# Substitutions in a minibinder against UPF0339 protein ACIAD0721

The target was ACIAD0721, a protein of the UPF0339 family. Its binding site spanned β-strands and neighbouring loops, where hydrophobic side chains lay among charged and polar ones.

Target sequence, possibly one domain of the protein: MSGWYEISQAKDGQYRFVLKAGNGEIILTSELYKAKASAENGIASVQKNSSDDARYERLVAKNDKPYFNLKAANHQVIGTSQFYASEQSRDKGIESVKNNGTTATVKDLTG

Starting minibinder, 68 residues: QSPLEEVLDEYVYYLQEWRRKLRIHENGEAEDEEELDREILEDEDIMEALQKLYYKMQREEEAAAAQQ

Co-folded model of the target and the binder:
């Protein structure tokens, strides 16, 4: 079952997206964007970059929880993962983004 | 706004704040030890909030799916 993006609007009117795996799990979360087109460009950037392992920045937060960023070629962070319990689960999360990120399916929840 | 959208708002707000604070630390923009210590403590509080909100979002999504 392939995943999908959901684009939605915060209370302040800004836009964001998440990437969900087929089971509905949120596997990547965007920042807030002032324009909807910017969030749509962010989705396109994840679609373009998600299959390239070189775009993943593997990190450990100060609370010792692993996480990752997905980056564009210019090193801009285009999405951030949850905090995982282990590097193993973080690496499975990266594989999930690789498997789901190229989906063309976008659910527009704005408006 | 639905309960799931409200939780997502909080999650993305805290995620954005956490990333902003990381950039401050990485760029060396904290100008004294007291400010750096405070930013470190706030980072840990934000990370705990992000984990709690993430699991809350997953529970709300599962509940919404179950009502279909």
């Amino acid at each position: 079952m392939s995943g999908w993006y959901e684009i939605s609007q915060a209370k302040d009117g800004q836009y964001r997206f998440v990437l969900k795996a087929g089971n509905g799990e949120i596997i990547l979360t965007s920042e807030l964007y002032k324009a909807k087109a910017s969030a749509e460009n962010g989705i396109a950037s994840v679609q373009k970059n998600s299959s390239d392992d070189a775009r993943y920045e593997r990190l450990v937060a100060k609370n010792d929880k692993p996480y990752f960023n997905l980056k564009a070629a210019n090193h801009q962070v285009i999405g951030t993962s949850q905090f995982y319990a282990s590097e193993q689960s973080r690496d499975k999360g990266i594989e999930s983004v690789k498997n789901n990120g190229t989906t063309a399916t976008v659910k527009d929840l704005t408006g | 706004q639905s309960p799931l959208e409200e939780v997502l708002d909080e999650y993305v707000y805290y995620l954005q704040e956490w990333r902003r604070k990381l950039r401050i630390h990485e760029n060396g923009e904290a100008e004294d030890e007291e400010e750096l210590d405070r930013e470190i403590l706030e980072d840990e509080d934000i990370m705990e909030a992000l984990q709690k909100l993430y699991y809350k979002m997953q529970r709300e999504e599962e509940a919404a799916a179950a009502q279909q």

The binder met the site with two helices. Helix 1 lay against target residues including Arg16, Thr29, Leu32 and Thr80, while helix 2 reached target Ile26, Asn63 and Phe83.

Each trial made one or more substitutions in the working design, meaning the best so far, and was compared with it. All structures and outcomes were computed, and none was confirmed by experiment.

## Trial 1: Glu5Asp + Asp9Ala + Leu15Ala + Arg19Tyr

These helix 1 substitutions were predicted to weaken binding. Binder Asp9 and Arg19 had formed salt bridges with target Arg16 and Glu31, respectively, and binder Leu15 had rested against target Thr29 and Thr80. The variant could not be placed reliably, but lost charge pairing and reduced packing were plausible causes.

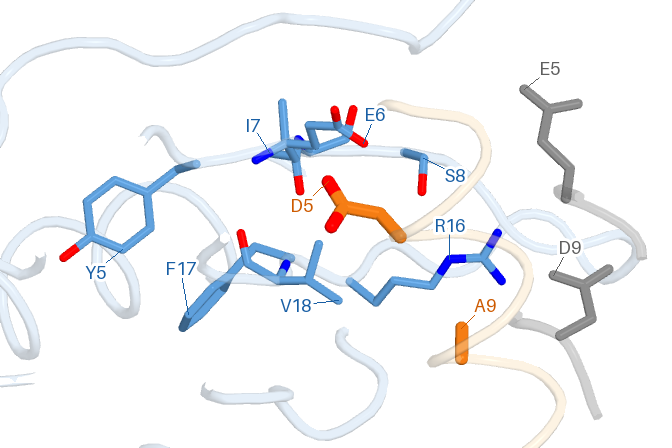
Asp9Ala + Glu5Asp overlaid on the earlier pose near target Ser8 and Arg16, with old side chains gray, new ones orange and target residues blue. Only one of the repeated predictions is pictured each time, with dashes for its possible hydrogen bonds; the text counts only contacts that most of the models share.

## Trial 2: Asp9Ala + Arg19Ala + Leu22Glu

By the model, this variant was less likely to bind. The alanines removed the charges behind the same salt bridges, and glutamate introduced a charge where binder Leu22 had grazed target Tyr67. No dependable pose emerged, and the effects could not be separated.

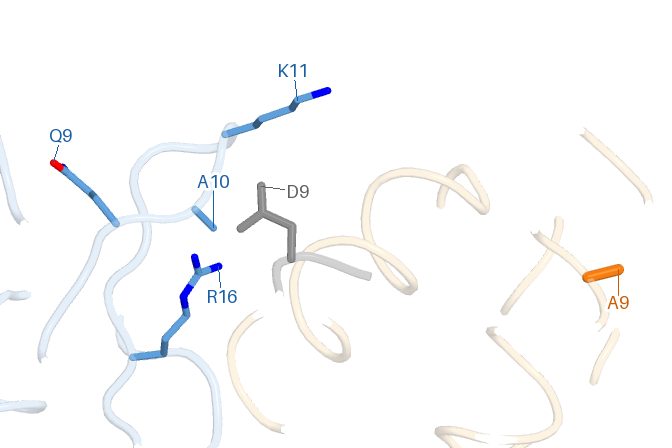
Asp9Ala overlaid on the earlier pose beside target Ala10, Lys11 and Arg16.

## Trial 3: Asp9Gln + Leu15Phe + Trp18Tyr + Gln51Arg

The combination was predicted to be damaging. Glutamine could not supply aspartate's charge at binder position 9. Binder Trp18 had leaned on target Tyr67 and Phe83, and binder Gln51, in helix 2, had hydrogen-bonded to target Asn63. The replacements may have fitted less well, although their contacts remained unresolved.

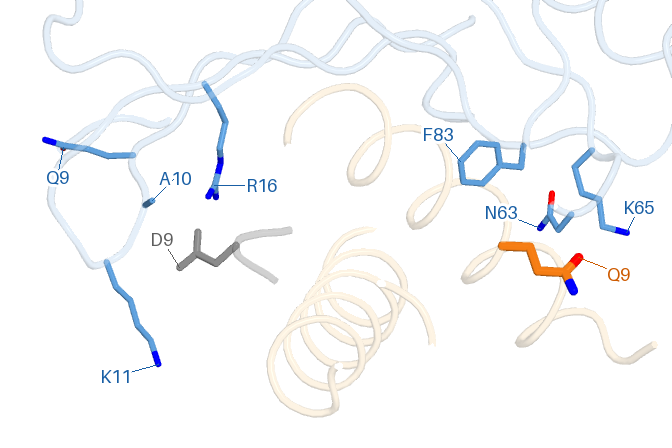
Asp9Gln on the earlier pose, with target Ala10, Lys11 and Arg16.

## Trial 4: Glu5Ser + Asp9Gly + Tyr11Trp + Arg19Gln

These changes were expected to hurt. The binder again lost its charged partners for target Arg16 and Glu31, while a larger ring replaced binder Tyr11 beside target Thr29. Glycine also tends to destabilize helices, which may have contributed. The variant's placement was uncertain.

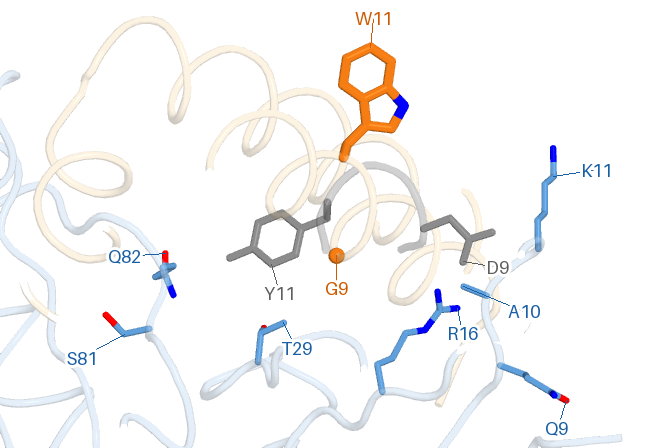
Asp9Gly + Tyr11Trp superimposed on the earlier pose near target Arg16 and Thr29.

## Trial 5: Glu6Leu + Leu8Ile + Ile40Leu + Gln51Val

The predicted effect was deleterious. Binder Leu8 had lain against target Arg16, whereas binder Glu6 and Ile40 had made little or no contact. Valine could not reproduce the hydrogen bond from binder Gln51 to target Asn63, and β-branched residues such as valine and isoleucine suit helices less well than leucine. Without a trustworthy pose, both explanations stayed tentative.

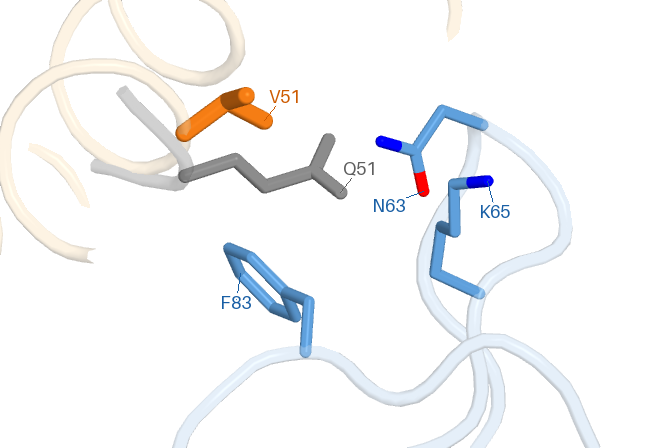
Gln51Val on the earlier pose, with target Asn63, Lys65 and Phe83.

## Trial 6: Leu50Val

This substitution alone was predicted to weaken binding. Binder Leu50, in helix 2, had packed against target Phe83. The variant had no reliable pose, but the shorter valine may have failed to reach the ring or supported the helix less well. Hydrophobic character alone was apparently insufficient.

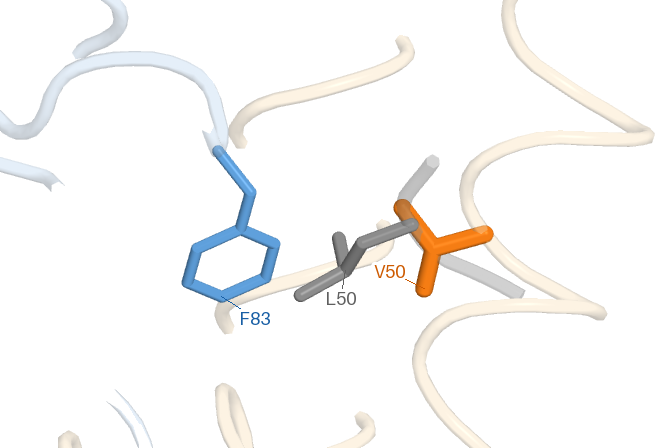
Leu50Val overlaid on the earlier pose beside target Phe83.

## Trial 7: Asp9Trp

Tryptophan here was predicted to be damaging. Binder Asp9 had touched target Ala10, hydrogen-bonded to the backbone of target Lys11 and paired with target Arg16. The new arrangement was uncertain, but this isolated change suggested a preference for a small, acidic residue, consistent with the earlier combinations containing alanine, glutamine or glycine.

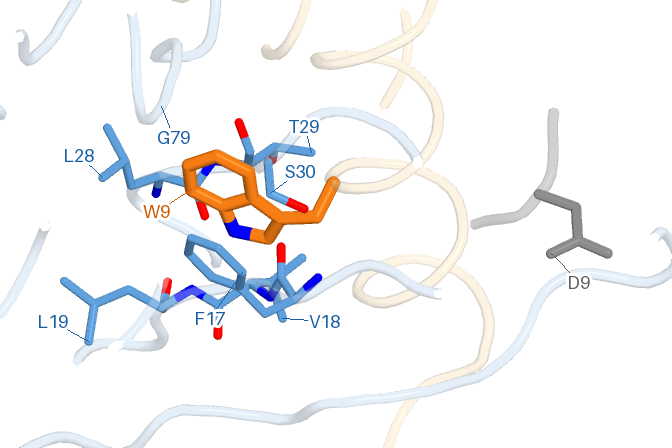
Asp9Trp on the earlier pose, with target Val18, Thr29 and Ser30.

## Trial 8: Val12Phe + Leu15Met + Glu48Gln + Tyr55Met

This set was predicted to strengthen binding and became the working design. Binder Val12 had contacted target Arg16 and Leu32. Phenylalanine kept those contacts and extended to target Val18, Thr29 and Ser30, suggesting that its broad ring covered surface valine had left open.

Binder Met15 retained target Thr80 but not Thr29, and binder positions 48 and 55 made no consistent contact before or after. Elsewhere, binder Leu8 stopped packing against target Arg16, and binder Arg19 lost its salt bridge to target Glu31 and its contact with target Val77. Phe12 was a plausible source of the gain, but it was never tested alone.

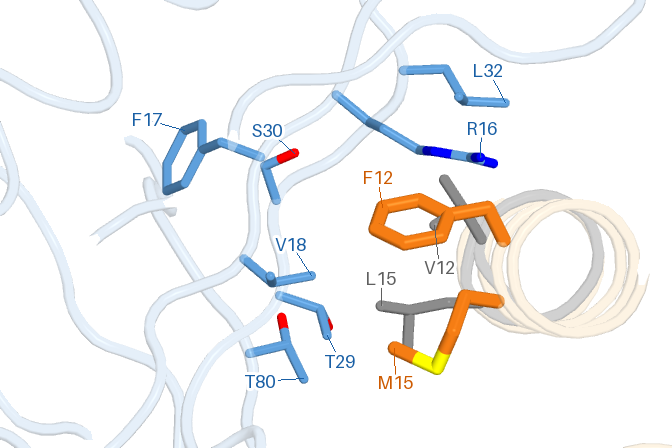
Val12Phe + Leu15Met with target Arg16, Val18, Thr29, Leu32 and Thr80.

## Trial 9: Tyr11Ser + Gln16Tyr + Trp18Val + Gln58Ser

The model made this variant much less likely to bind. Small residues replaced the binder rings that had covered target Thr29, Tyr67 and Phe83. Serine may also have been too short to preserve the hydrogen bond from binder Gln58 to the backbone of target Ile26. No convincing pose was available to check either idea.

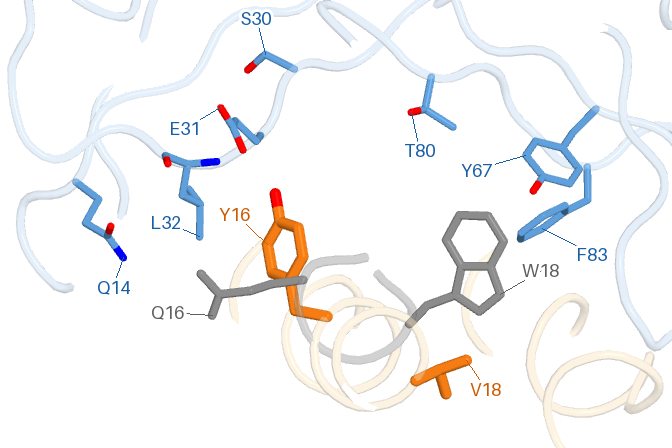
Gln16Tyr + Trp18Val on the earlier pose near target Leu32, Tyr67 and Phe83.

## Trial 10: Gln16Leu + Gln51Asn + Glu61Lys

Binding was predicted to weaken greatly. Binder Glu61 had formed a salt bridge with target Lys20, albeit close to the acidic target Glu6, and lysine reversed that charge. Asparagine shortened binder residue 51, which had rested on target Phe83. Either change could have mattered, but the new contacts were undetermined.

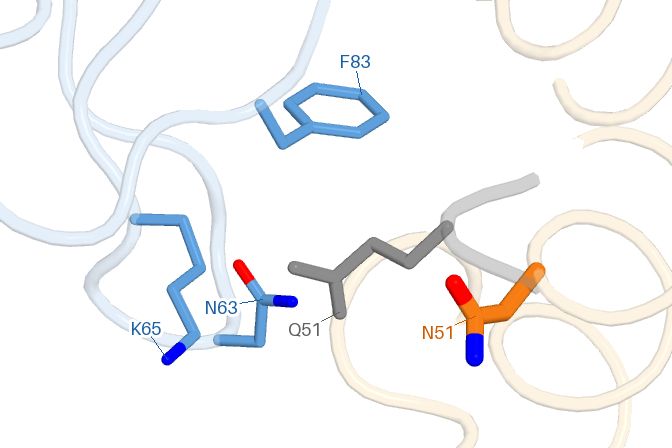
Gln51Asn overlaid on the earlier pose with target Asn63, Lys65 and Phe83.

## Trial 11: Leu8Ile + His25Lys + Leu50Glu + Tyr54Phe

Together these were predicted to be strongly deleterious. Binder Tyr54 had hydrogen-bonded to target Glu25, Gln82 and the Ile26 backbone, and phenylalanine lacked its hydroxyl. Glutamate at binder position 50 put a charge where leucine had met target Phe83. Both were plausible costs, although the complex was not modelled with confidence.

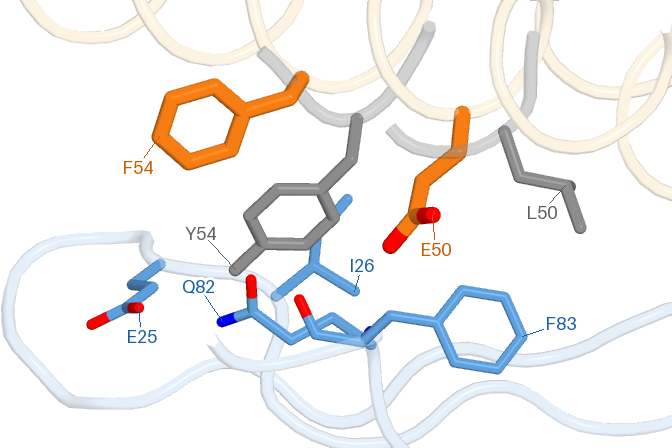
Tyr54Phe + Leu50Glu on the earlier pose beside target Glu25, Ile26, Gln82 and Phe83.

## Trial 12: Leu8Phe + Glu44Lys + Gln58Tyr

This trio was expected to hurt. Binder Leu8 had made a backbone hydrogen bond with target Arg16, binder Gln58 had engaged target Glu25 and Ile26, and binder Glu44 had lacked a steady partner. The new rings may have been too bulky, but the doubtful pose left the cause open.

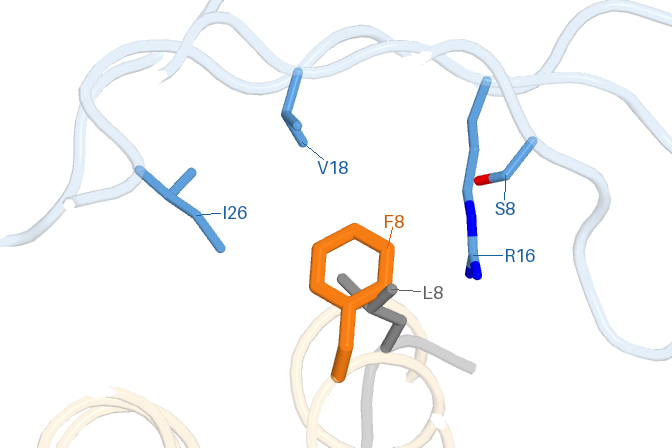
Leu8Phe with target Ser8, Arg16, Val18 and Ile26.

## Trial 13: Glu5Met + His25Ala + Met47Leu

These substitutions were predicted to be beneficial and were carried forward. Binder Glu5 had only brushed target Arg16, whereas methionine settled against target Ser8. Binder Leu8 also regained its packing against target Arg16. Binder Leu47 kept methionine's contacts with target Asn63 and Phe83, exchanging target Lys62 for Ala61.

Alanine gave up the hydrogen bond from binder His25 to target Lys62. Better nonpolar packing may have outweighed that loss, though no single substitution could be credited.

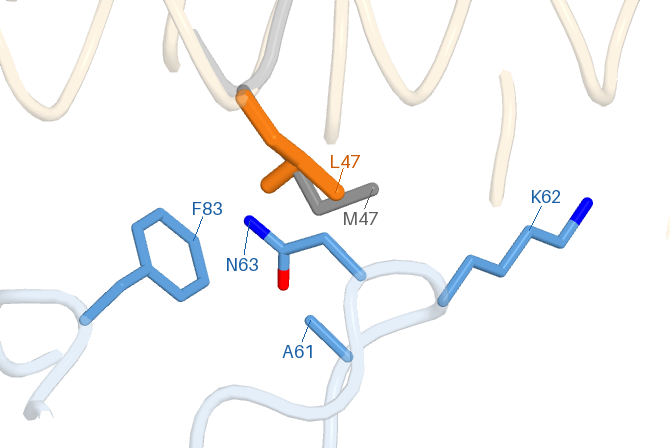
Met47Leu with target Ala61, Lys62, Asn63 and Phe83.

## Trial 14: Tyr11Asn + Arg19Phe + Leu50Ile

The set was predicted to be severely damaging. Binder Arg19 had by then been hydrogen-bonding to target Thr80 and the Ser30 backbone, which a phenylalanine side chain could not do. The other substitutions altered residues lying against target Thr29 and Phe83. Both polar and packing interactions may have suffered, although no clear pose emerged.

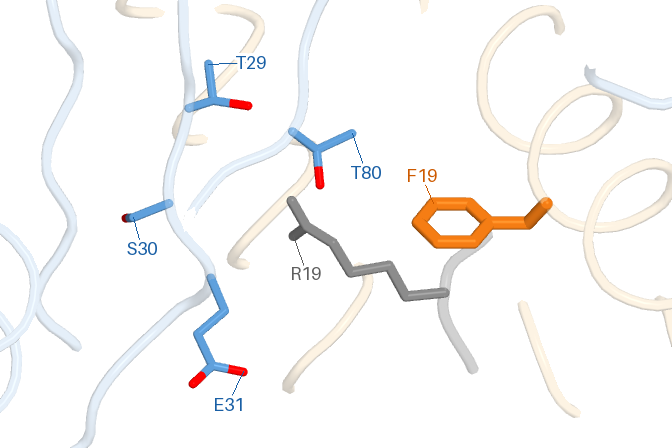
Arg19Phe on the earlier pose near target Ser30, Glu31 and Thr80.

## Trial 15: Met5Glu + Leu8Pro + Gln51Met + Gln58Lys

This variant was far less likely to bind, by the model. Proline lacks a backbone amide hydrogen and may have distorted helix 1 beside target Arg16. The binder residues touching target Ser8 and hydrogen-bonding to target Asn63 and Ile26 were also replaced. Their successors could not be located confidently.

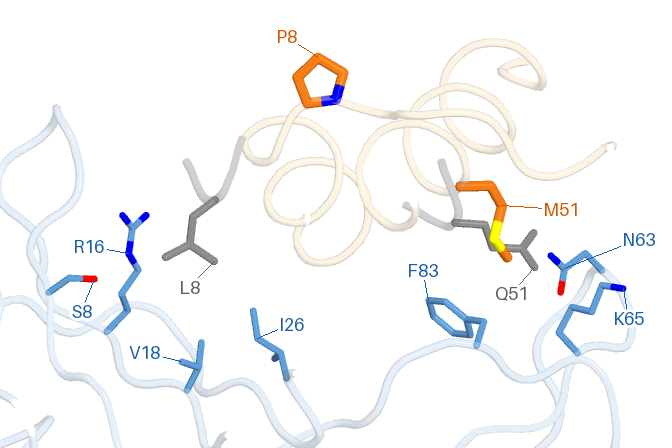
Gln51Met + Leu8Pro overlaid on the earlier pose with target Arg16, Asn63 and Phe83.

## Trial 16: Tyr11Trp + Met15Leu + Arg19Asn + Tyr54Lys

These changes were expected to hurt substantially. Binder Tyr54 had combined hydrogen bonding with ring packing against target Ile26 and Gln82, a role that flexible lysine probably filled poorly. Asparagine at binder position 19 may have fallen short of target Ser30 and Thr80. The variant's orientation remained uncertain.

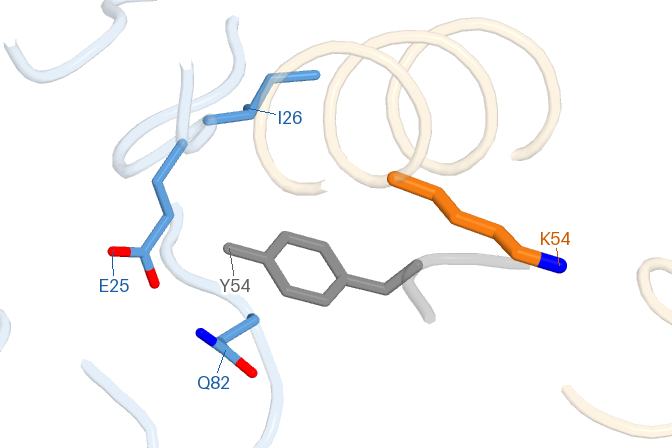
Tyr54Lys on the earlier pose beside target Glu25, Ile26 and Gln82.

## Trial 17: Gln51Leu

This single substitution was predicted to strengthen binding greatly, and it entered the working design. Binder Gln51 had hydrogen-bonded to target Asn63. Leucine instead packed against target Ile26 and Gln82, and the binder shifted on the site.

Binder Trp18 gained contact with target Thr80. At target Lys62, a salt bridge from binder Asp37 and packing from binder Ile40 replaced the contacts of binder Asp43. Binder Leu47 moved off target Ala61. Leucine probably favored the new pose by matching the nonpolar surface of target Ile26, so one side chain reorganized contacts well beyond its own. Valine and methionine had appeared here only alongside other changes, leaving their own merits unknown.

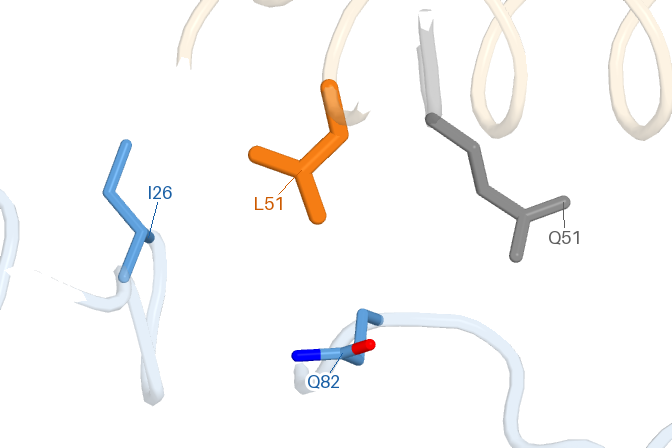
Gln51Leu with target Ile26 and Gln82, the old binder superimposed on the new pose.

## Trial 18: Gln16Phe

Phenylalanine here was predicted to be highly deleterious. Binder Gln16, in helix 1, had only skimmed target Leu32, and the variant gave no reliable pose, so the contacts did not explain the large effect. Tyrosine and leucine had also appeared here in unfavorable combinations, consistent with a position that tolerated hydrophobic bulk poorly.

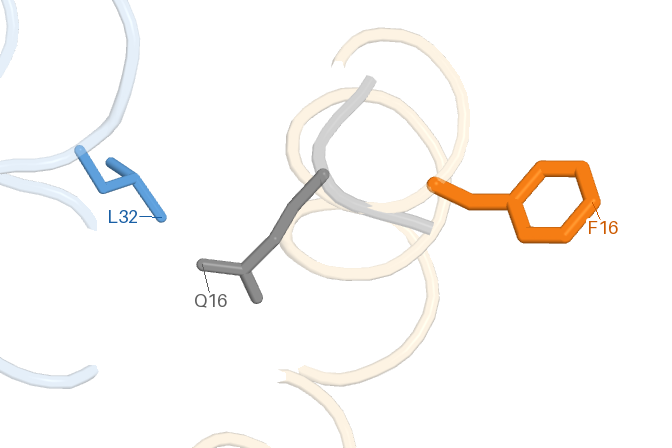
Gln16Phe beside target Leu32.

## Trial 19: Met15Phe + Glu44Arg + Leu51Arg

The combination was predicted to weaken binding. Since the shift, binder Glu44 had nestled against target Ala61, Lys62, Asn63 and Phe83, hydrogen-bonding to the backbone of target Lys62 and Asn63. Arginine lost those bonds and paired with target Asp64, but also approached the positive target Lys65.

Binder Arg51 formed a salt bridge with target Glu25 and hydrogen bonds to target Gln82 and the Ile26 backbone, giving up leucine's packing against Ile26. Binder Phe15 reached target Thr29 and Ser81 as well as Thr80, while binder Asp9, Phe12 and Trp18 each lost some packing. The new interactions apparently did not repay those they displaced.

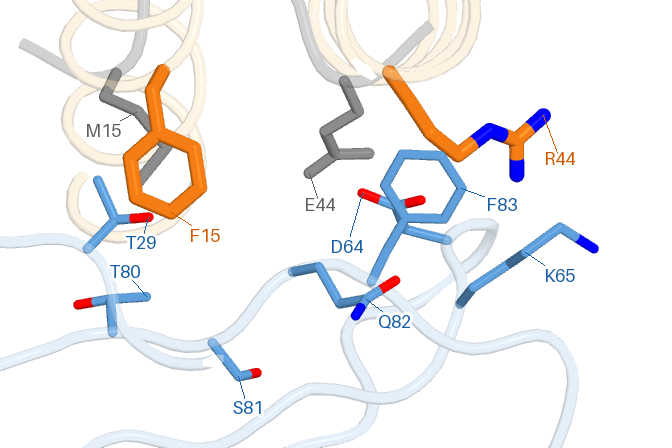
Glu44Arg + Met15Phe with target Thr29, Asp64, Lys65, Thr80 and Phe83.

## The resulting design

The best design came from trial 17 and was predicted to bind much more strongly than the starting one. It carried Glu5Met + Val12Phe + Leu15Met + His25Ala + Met47Leu + Glu48Gln + Gln51Leu + Tyr55Met, and its interface was modelled with confidence.

Final sequence: QSPLMEVLDEYFYYMQEWRRKLRIAENGEAEDEEELDREILEDEDILQALLKLYMKMQREEEAAAAQQ

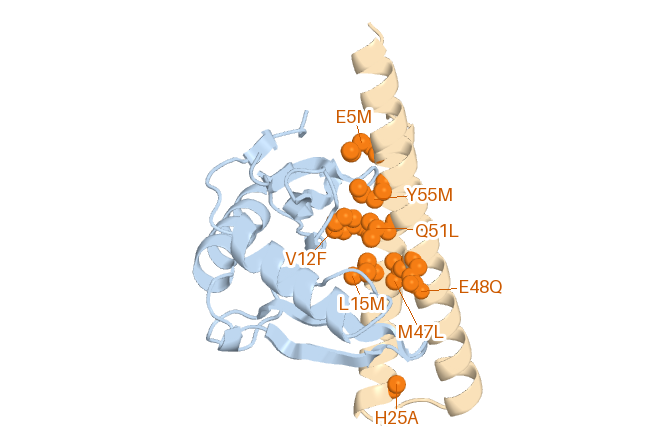
The whole final complex, with the target pale blue, the binder pale orange and side chains differing from the start shown as orange spheres.

## What this target wants from a binder

On helix 1, the predictions favored a small acid, Asp9, facing target Arg16 and the Lys11 backbone. Large side chains followed: binder Tyr11 on target Thr29, binder Phe12 across the patch around target Val18 and Leu32, binder Met15 on target Thr80, and binder Trp18 against target Tyr67, Thr80 and Phe83. The long, polar Arg19 of the binder added a hydrogen bond to target Thr80.

On helix 2, the clearest preference was for leucine at position 51, against target Ile26 and Gln82. In that pose, binder Leu47 covered target Phe83, while the acidic binder residues Asp37 and Glu44 engaged the target's Lys62 loop, supported by packing from binder Ile40 and Leu41. Binder Gln48 and Met55, without steady partners when introduced, reached target Asn63 and Glu25, respectively. Binder Tyr54 and Gln58 supplied hydrogen bonds to target Lys20.

In isolation, the predictions disfavored tryptophan at binder position 9, phenylalanine at 16 and, before the pose shifted, valine at 50. Combined substitutions argued less directly against shrinking the aromatic contacts, reversing paired charges, removing the hydroxyl of binder Tyr54, or placing glycine or proline within helix 1.